Substitutions in a nanobody against a bacterial four helix bundle protein

The target is a four helix bundle protein from bacteria.

Target sequence: MKRQSDENNPVLTKSYDFALKIIEVYKILSDNKEYVLSKQVLRSGTSIGANVEEGIGGHTLRDFAAKFSIAYKEARESKYWLRLLRDSNYLKPEIANTRINDCEELIRLIGAILRTTKQKIADEEKKKNTKNTE

Starting nanobody, numbered sequentially along the chain: QVKLQESGGGLVQPGGSLRLSCASSVPISSFFSMGWYRQAPGKQRELVAGINFLGFTKYADSVKGRFTISRDDAKNTVFLQMNSLTTEDTAVYYCNARDASEDDGEQYWGQGTQVTVSS

This is the structural model for those sequences.
Amino acid sequence: MKRQSDENNPVLTKSYDFALKIIEVYKILSDNKEYVLSKQVLRSGTSIGANVEEGIGGHTLRDFAAKFSIAYKEARESKYWLRLLRDSNYLKPEIANTRINDCEELIRLIGAILRTTKQKIADEEKKKNTKNTE
Amino acid sequence: QVKLQESGGGLVQPGGSLRLSCASSVPISSFFSMGWYRQAPGKQRELVAGINFLGFTKYADSVKGRFTISRDDAKNTVFLQMNSLTTEDTAVYYCNARDASEDDGEQYWGQGTQVTVSS
């Protein structure tokens, strides 16, 4: 399986690695006959990296912000599912807490990227409004 | 008016290295992304490497591990370090920039610089 570390994009690498770890969580849960919450965390946890890849591949600030906003929401949803799985005793706390920590790192990284991107969008809107009033 | 000027091309032996530069007439911080494309005779222009406003990079599979894109905002310049060159890298290399506008982002192109890899 091809790793994306060669692209020198930490958010790509970390979100891809997280997706692999979530697939492992899914397999553990499926082996223990949990088929409902496992699918929820699989979808949200693998969608983070998919949206990051789409955002980086895009051509506009608006598209970039839209894709990273989706990735951010999926990361927060994944954290929720992992907490449920831990607190319902479907996942051992050792496994769940490690995945929750990985997810929190992604939330912080994607959040920082979004703040910078939204500031740049706001700056471009300010330039447009200044031209219109002069 | 945005102008992009490539330099650094030339003739090099297989296994050699070249560094391309693309100087911008405007601050490169004003762009969403910049990148390098190449076109060999009879072929379509293809993306080689890109770098966006956050420094995120992307590369064509054929150049990964051999080429490195970088930017220097103080010099208004984007660079392409090309190592381990082969004859398949022979092409005209074009600098590209996309502005940060809210819509379909206007593209700007340089005039190109020839890279020739031969014995």
């Amino acid at each position: 399986m091809k790793r994306q570390s060669d692209e020198n994009n930490p958010v790509l690498t970390k979100s891809y690695d997280f997706a692999l770890k979530i697939i492992e969580v899914y397999k553990i849960l499926s082996d223990n006959k949990e088929y409902v919450l496992s699918k929820q965390v699989l979808r949200s946890g693998t969608s983070i990296g998919a949206n990051v890849e789409e955002g980086i591949g895009g051509h506009t600030l608006r598209d970039f912000a839209a894709k990273f906003s989706i990735a951010y929401k999926e990361a927060r949803e994944s954290k929720y599912w992992l907490r449920l799985l831990r607190d319902s005793n479907y996942l051992k706390p050792e496994i769940a807490n490690t995945r929750i920590n990985d997810c929190e790192e992604l939330i912080r990284l994607i959040g920082a990227i979004l703040r910078t991107t939204k500031q740049k969008i706001a700056d471009e809107e300010k330039k447009k409004n200044t031209k219109n009033t002069e | 008016q945005v102008k992009l000027q490539e330099s650094g091309g030339g003739l090099v032996q297989p296994g050699g290295s070249l560094r391309l530069s693309c100087a911008s007439s405007v601050p490169i911080s004003s762009f969403f992304s910049m990148g390098w494309y190449r076109q060999a005779p009879g072929k379509q222009r293809e993306l080689v490497a890109g770098i966006n406003f956050l420094g995120f990079t992307k590369y064509a599979d054929s150049v990964k591990g051999r080429f490195t894109i970088s930017r220097d905002d103080a010099k208004n310049t984007v660079f392409l370090q090309m190592n381990s060159l082969t004859t398949e890298d022979t092409a005209v290399y074009y600098c590209n920039a996309r502005d940060a506008s809210e819509d379909d982002g206007e593209q700007y192109w340089g005039q190109g610089t020839q890279v020739t890899v031969s014995s």

All structures and changes in binding described here are computed predictions, and none comes from a laboratory measurement.

1. What happens when F31→D/F32→Q makes two aromatic residues in the binder's CDR1 polar? Result: The predicted effect is strongly negative, and the starting design remains the baseline. F31 only grazes target K120, but F32 lies against target H59, T60, L61 and F64. The variant cannot be placed reliably on the target. Losing the F32 ring is the likelier cause, though the two substitutions are not tested separately.

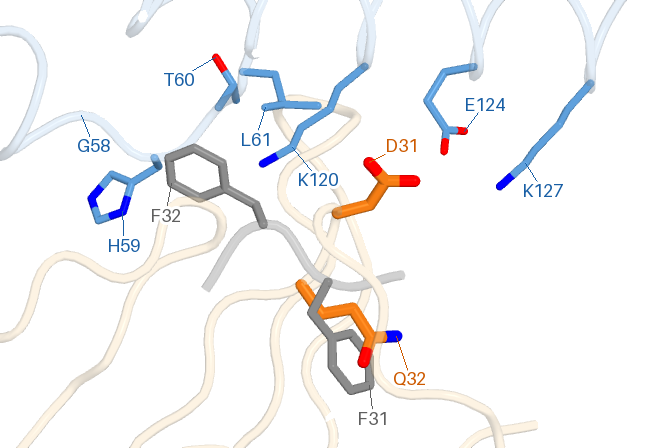
F31→D/F32→Q near target H59, T60, L61 and K120, with old side chains gray, new ones orange and target residues blue. Here and below, any dashes link polar atoms that lie close in one sampled model; the text counts only contacts that most of the models share.

2. How does F56→A/T57→Y in CDR2 fare? Result: It has a large negative predicted effect. In the baseline, F56 rests on target N9, V11, I56, F64 and I113, while T57 makes a backbone hydrogen bond to target N9. No dependable pose emerges for the variant. Alanine may leave this largely nonpolar patch uncovered, and the bulky tyrosine could add trouble of its own.

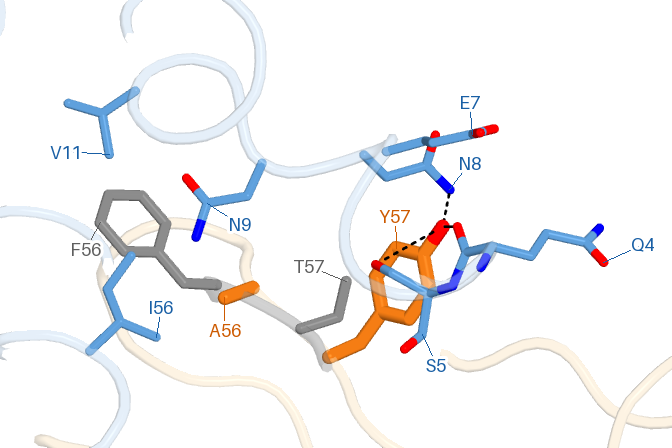
F56→A/T57→Y beside target N8, N9, V11 and I56.

3. What if S30→D/E102→V adds an acid to CDR1 and removes one from CDR3? Result: The predicted effect is positive, and this becomes the baseline. Neither original residue has a steady contact. D30 now forms a salt bridge with target K127, and V102 packs against target R62, I121 and E125, with a backbone-to-backbone hydrogen bond to R62. Binder D103 gains packing on that arginine too, although F56 loses target I113 and T57 loses its bond to target N9. Valine plausibly suits a spot beside an isoleucine and a glutamate better than an acid does, but either substitution could supply the gain.

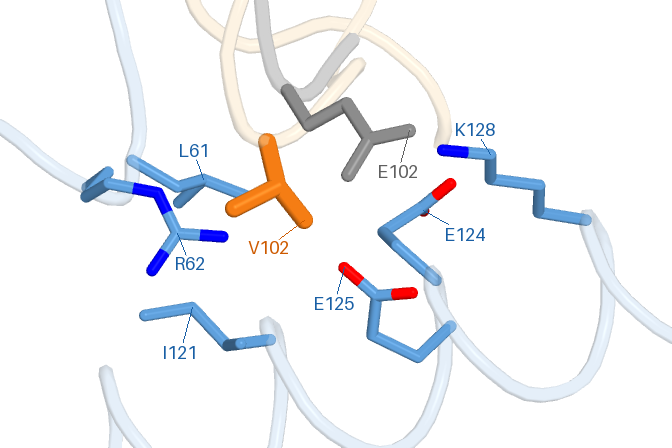
E102→V among target R62, I121, E124 and E125.

4. What follows from F53→W/R98→N, in CDR2 and CDR3? Result: Here the predicted effect is negative. Like F53, tryptophan meets target L61, T117 and K120, but it trades target F64 for T116. R98 lies against target H59, which the shorter asparagine hardly reaches. Either loss of packing could account for the decline.

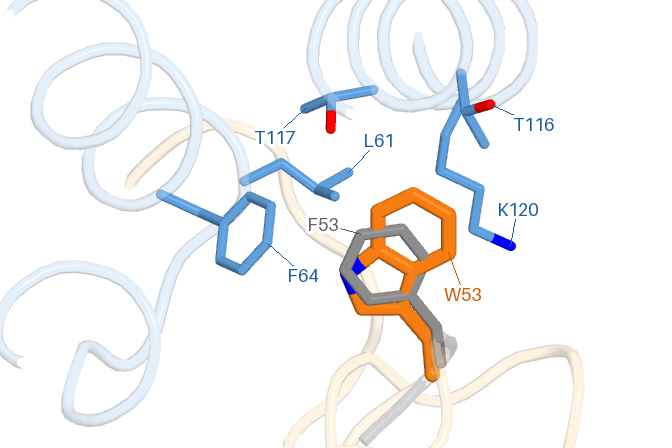
F53→W with target L61, F64, T116, T117 and K120.

5. How does the design respond to G55→T/F56→L in CDR2? Result: The pair has a positive predicted effect and is carried forward. T55 brushes target N9, where glycine has no steady contact. L56 keeps target N9, I56 and F64 while giving up V11 and L12, and binder T57 recovers its backbone hydrogen bond to N9. A smaller hydrophobic side chain may let the loop settle better, though the threonine could also reshape it.

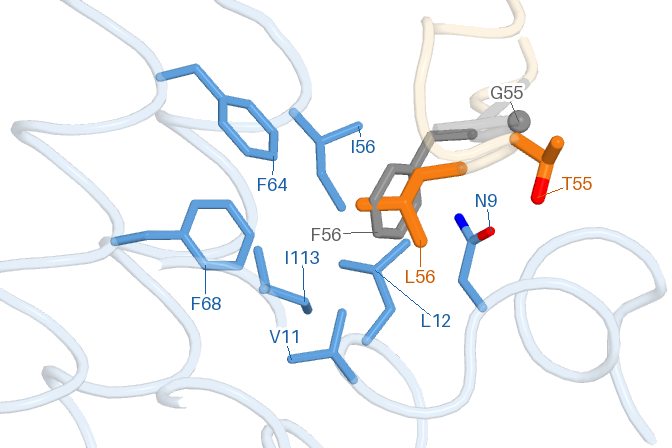
G55→T/F56→L near target N9, V11, L12, I56 and F64.

6. What comes of L54→K/R98→T, in CDR2 and CDR3? Result: The predicted effect is sharply negative. L54 packs against target F64 and T116, whereas lysine keeps F64 and hydrogen bonds to T116. R98 both packs against and hydrogen bonds to target H59, which threonine only skims. A charge beside a nonpolar surface may be costly, as may the weaker hold on the histidine.

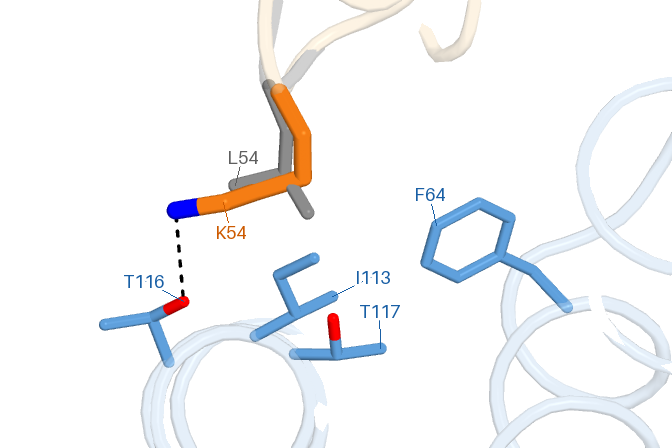
L54→K beside target F64, I113, T116 and T117.

7. Suppose F32→Y/T57→A adds a hydroxyl in CDR1 and removes one in CDR2: what then? Result: A strongly negative effect is predicted. Baseline F32 spans target G58, H59, T60, L61 and F64, and T57 holds target N9 through a backbone hydrogen bond and a further hydrogen bond. The variant's placement is too uncertain to show which site suffers, though alanine offers no side-chain hydrogen bonding.

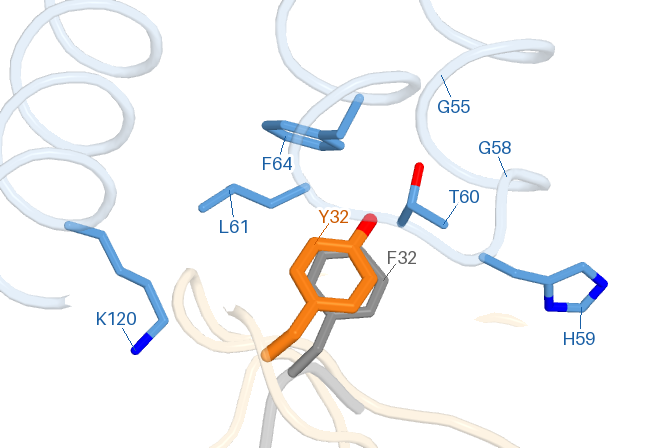
F32→Y with target G58, H59, T60, L61 and F64.

8. What does L56→S/K58→R do in CDR2? Result: Its predicted effect is large and negative. L56 covers target N9, I56 and F64, and K58 also leans on target I56. The variant has no trustworthy pose. Together with alanine in trial 2, this suggests that position 56 needs hydrophobic bulk, although both trials include a second substitution.

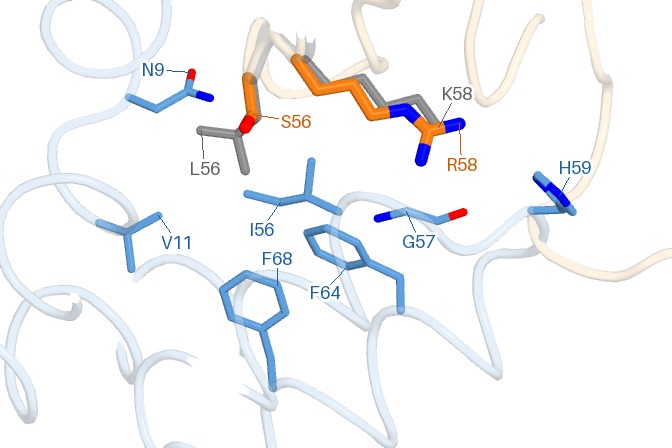
L56→S/K58→R laid onto the earlier design's pose, near target N9, I56, H59 and F64.

9. How does F32→Y/G105→E, in CDR1 and CDR3, compare with the baseline? Result: The predicted effect is negative. Y32 keeps target H59, T60 and L61 but loses G58 and F64. E105 rests on target T60, where glycine only skirts H59 and T60. That added contact apparently does not make up for a less complete fit at position 32, and replacing a flexible glycine may carry its own cost.

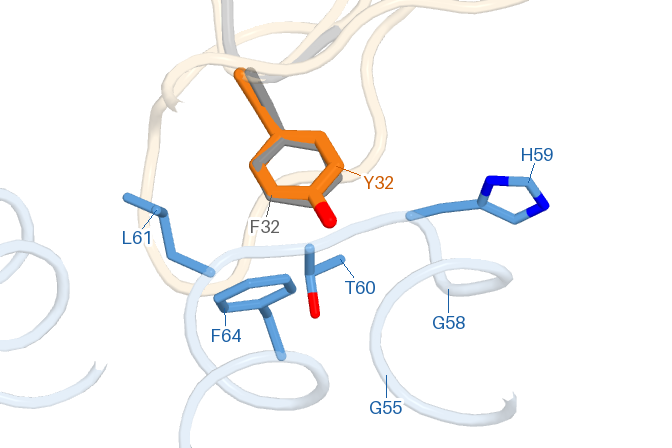
F32→Y beside the target stretch from G58 to L61, with target F64 also shown.

10. And F31→L/T55→N, in CDR1 and CDR2? Result: A positive effect is predicted, so both substitutions enter the baseline. F31 has no steady contact by this stage, and L31 just brushes target K120. N55 lightly touches target N8 as well as N9, which threonine already grazes. Such marginal contacts do not explain the improvement.

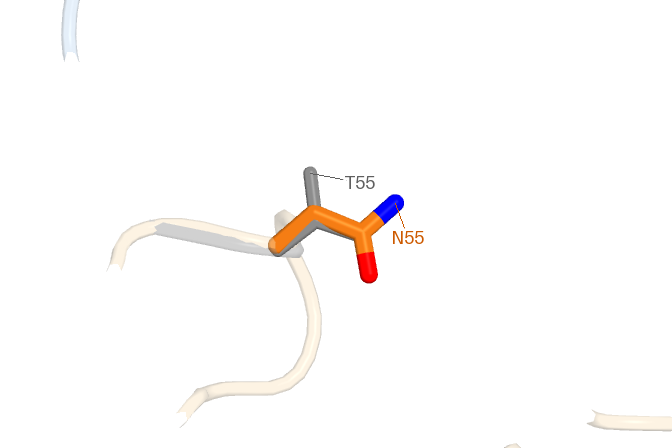
T55→N, with no target residue close enough to be drawn.

11. What about F32→Y/N55→R in the same two loops? Result: The predicted effect is heavily negative. Of the target patch that F32 covers, Y32 retains only L61. R55 grazes target N9, much as asparagine grazes N8 and N9. The lost packing points toward position 32, but arginine's share cannot be separated out.

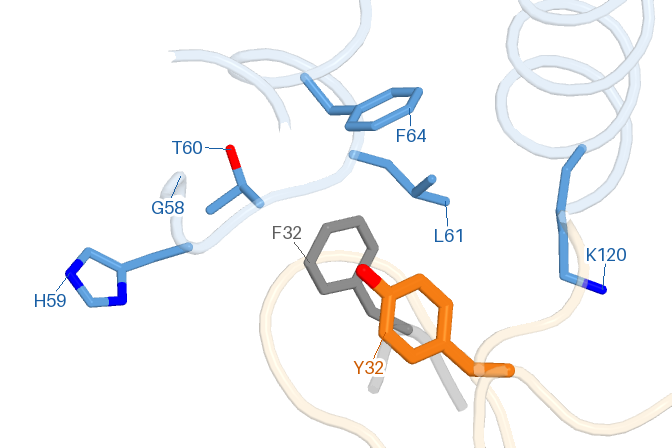
F32→Y near target H59, T60, L61, F64 and K120.

12. Where does L31→Y/D103→N, in CDR1 and CDR3, lead? Result: It leads to a large negative predicted effect. L31 scarcely meets target K120, whereas D103 packs against target R62 and forms a salt bridge with it. The variant cannot be positioned with confidence. Neutral asparagine cannot keep that charge pair, which is a plausible cause, although the larger residue at 31 may contribute.

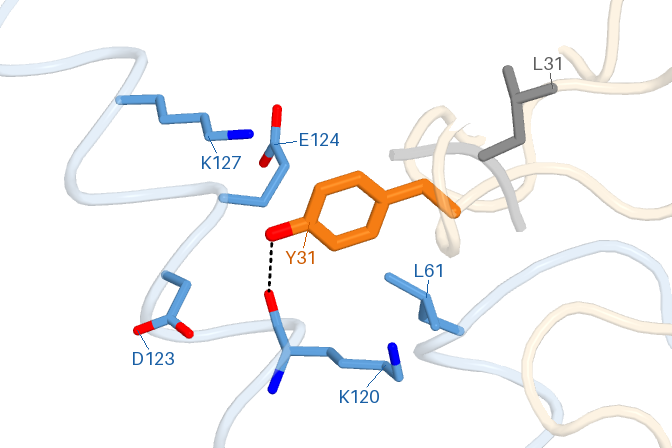
L31→Y among target L61, K120, D123, E124 and K127.

13. What is the effect of R98→K/V102→D within CDR3? Result: It is predicted to be strongly negative. K98 still lies against target H59 but lacks arginine's hydrogen bond. D102 packs against target R62 and gains a salt bridge to it, yet loses valine's backbone bond to R62 and its contact with target I121. Binder D103 gains a salt bridge to target K128 but stops packing on R62, and binder F32 loses target G58. The new charge pairs seem a poor exchange for the lost packing and hydrogen bonds.

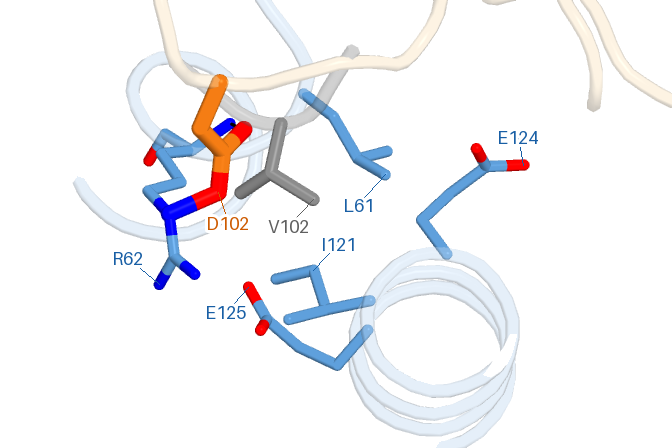
V102→D with target R62, I121, E124 and E125.

14. How does F32→L/D103→T, in CDR1 and CDR3, turn out? Result: The predicted effect is negative by a wide margin. L32 holds target H59, T60 and L61 but misses G58 and F64, and T103 touches target R62 without a salt bridge. Binder D30 regains its bridge to target K127, absent from the current baseline, and V102 adds a backbone hydrogen bond to target T60. These gains apparently cannot offset losing the ring and the acid together.

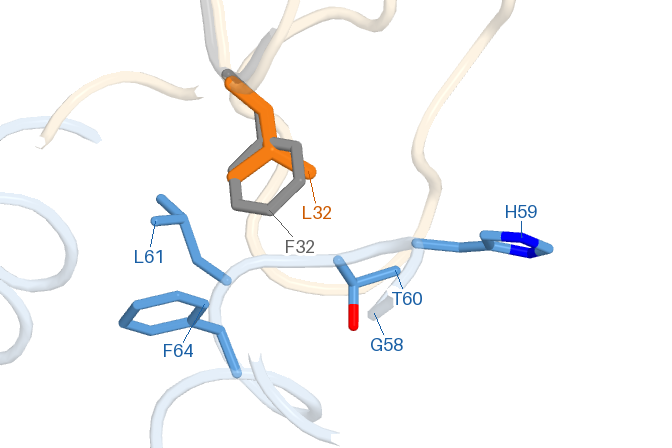
F32→L beside target G58, H59, T60, L61 and F64.

15. What does F32→Y/Y59→E, in CDR1 and CDR2, bring? Result: The predicted effect is roughly neutral, and the baseline stays. Y32 loses target F64 but keeps G58 through L61 and hydrogen bonds to the G58 backbone. Where Y59 only brushes target N8, E59 hydrogen bonds to target S5 and to the backbones of Q4 and S5. Binder K64 now packs against target R3 despite their like charges, and T57 loses a hydrogen bond to target N9. Gains and losses may cancel, so tyrosine at 32 appears tolerable in some settings.

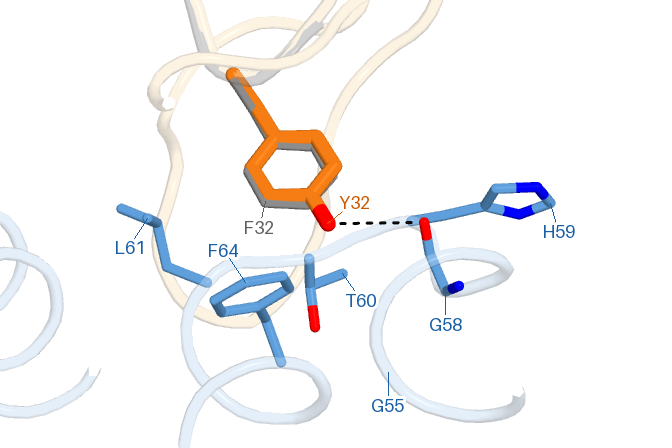
F32→Y among target G55, G58, H59, T60, L61 and F64.

16. What happens with L31→Q/K58→S, in CDR1 and CDR2? Result: The predicted effect is strongly negative. In the baseline, L31 has only glancing contact with target K120, as does K58 with target I56 through H59. The variant yields no reliable pose, and these faint contacts do not explain so large a drop.

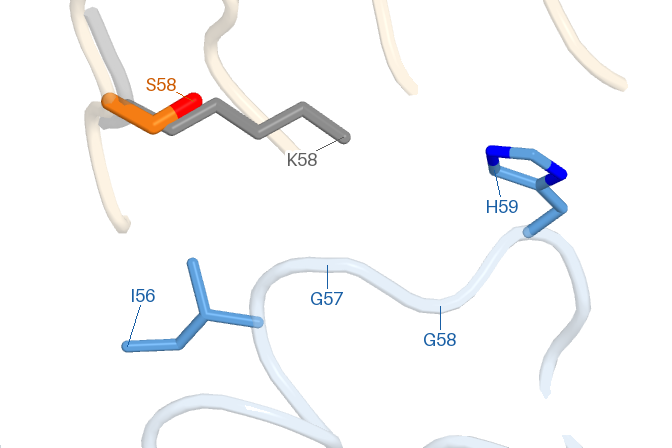
K58→S laid onto the earlier design's pose, beside target I56, G57, G58 and H59.

The best design is the baseline from trial 10, which carries S30→D/F31→L/G55→N/F56→L/E102→V relative to the start. Their combined predicted effect is strongly positive, and the interface is modelled with confidence.

Final sequence: QVKLQESGGGLVQPGGSLRLSCASSVPISDLFSMGWYRQAPGKQRELVAGINFLNLTKYADSVKGRFTISRDDAKNTVFLQMNSLTTEDTAVYYCNARDASVDDGEQYWGQGTQVTVSS

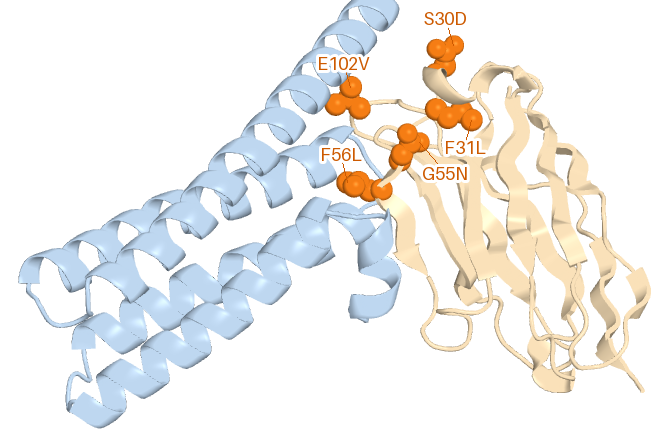
The whole final complex, with the target pale blue, the binder pale orange and side chains that differ from the start as orange spheres.

So what does this target want from a binder? Every trial changes two residues, so preferences at single positions are inferences. The predictions favor hydrophobic side chains gathered around target L61 and F64: phenylalanine at binder positions 32 and 53, and leucine at 54 and 56. Around them, they favor hydrogen bonds from binder T57 to target N9 and from binder R98 to target H59. Target R62 is best met by a compact nonpolar residue at 102, which also reaches target I121, and an acid at 103. Binder S29 and A100 contact target K120 and E124 respectively, but are never varied.

The predictions disfavor pairs that remove the ring at 32, enlarge it at 53, put a charge at 54, shrink 56 to alanine or serine, replace K58 or R98, return an acid to 102, or neutralize 103. Designs with tyrosine at 32 at best break even. Overall, the predictions favor preserving the hydrophobic fit and its surrounding polar contacts over trading them for new salt bridges.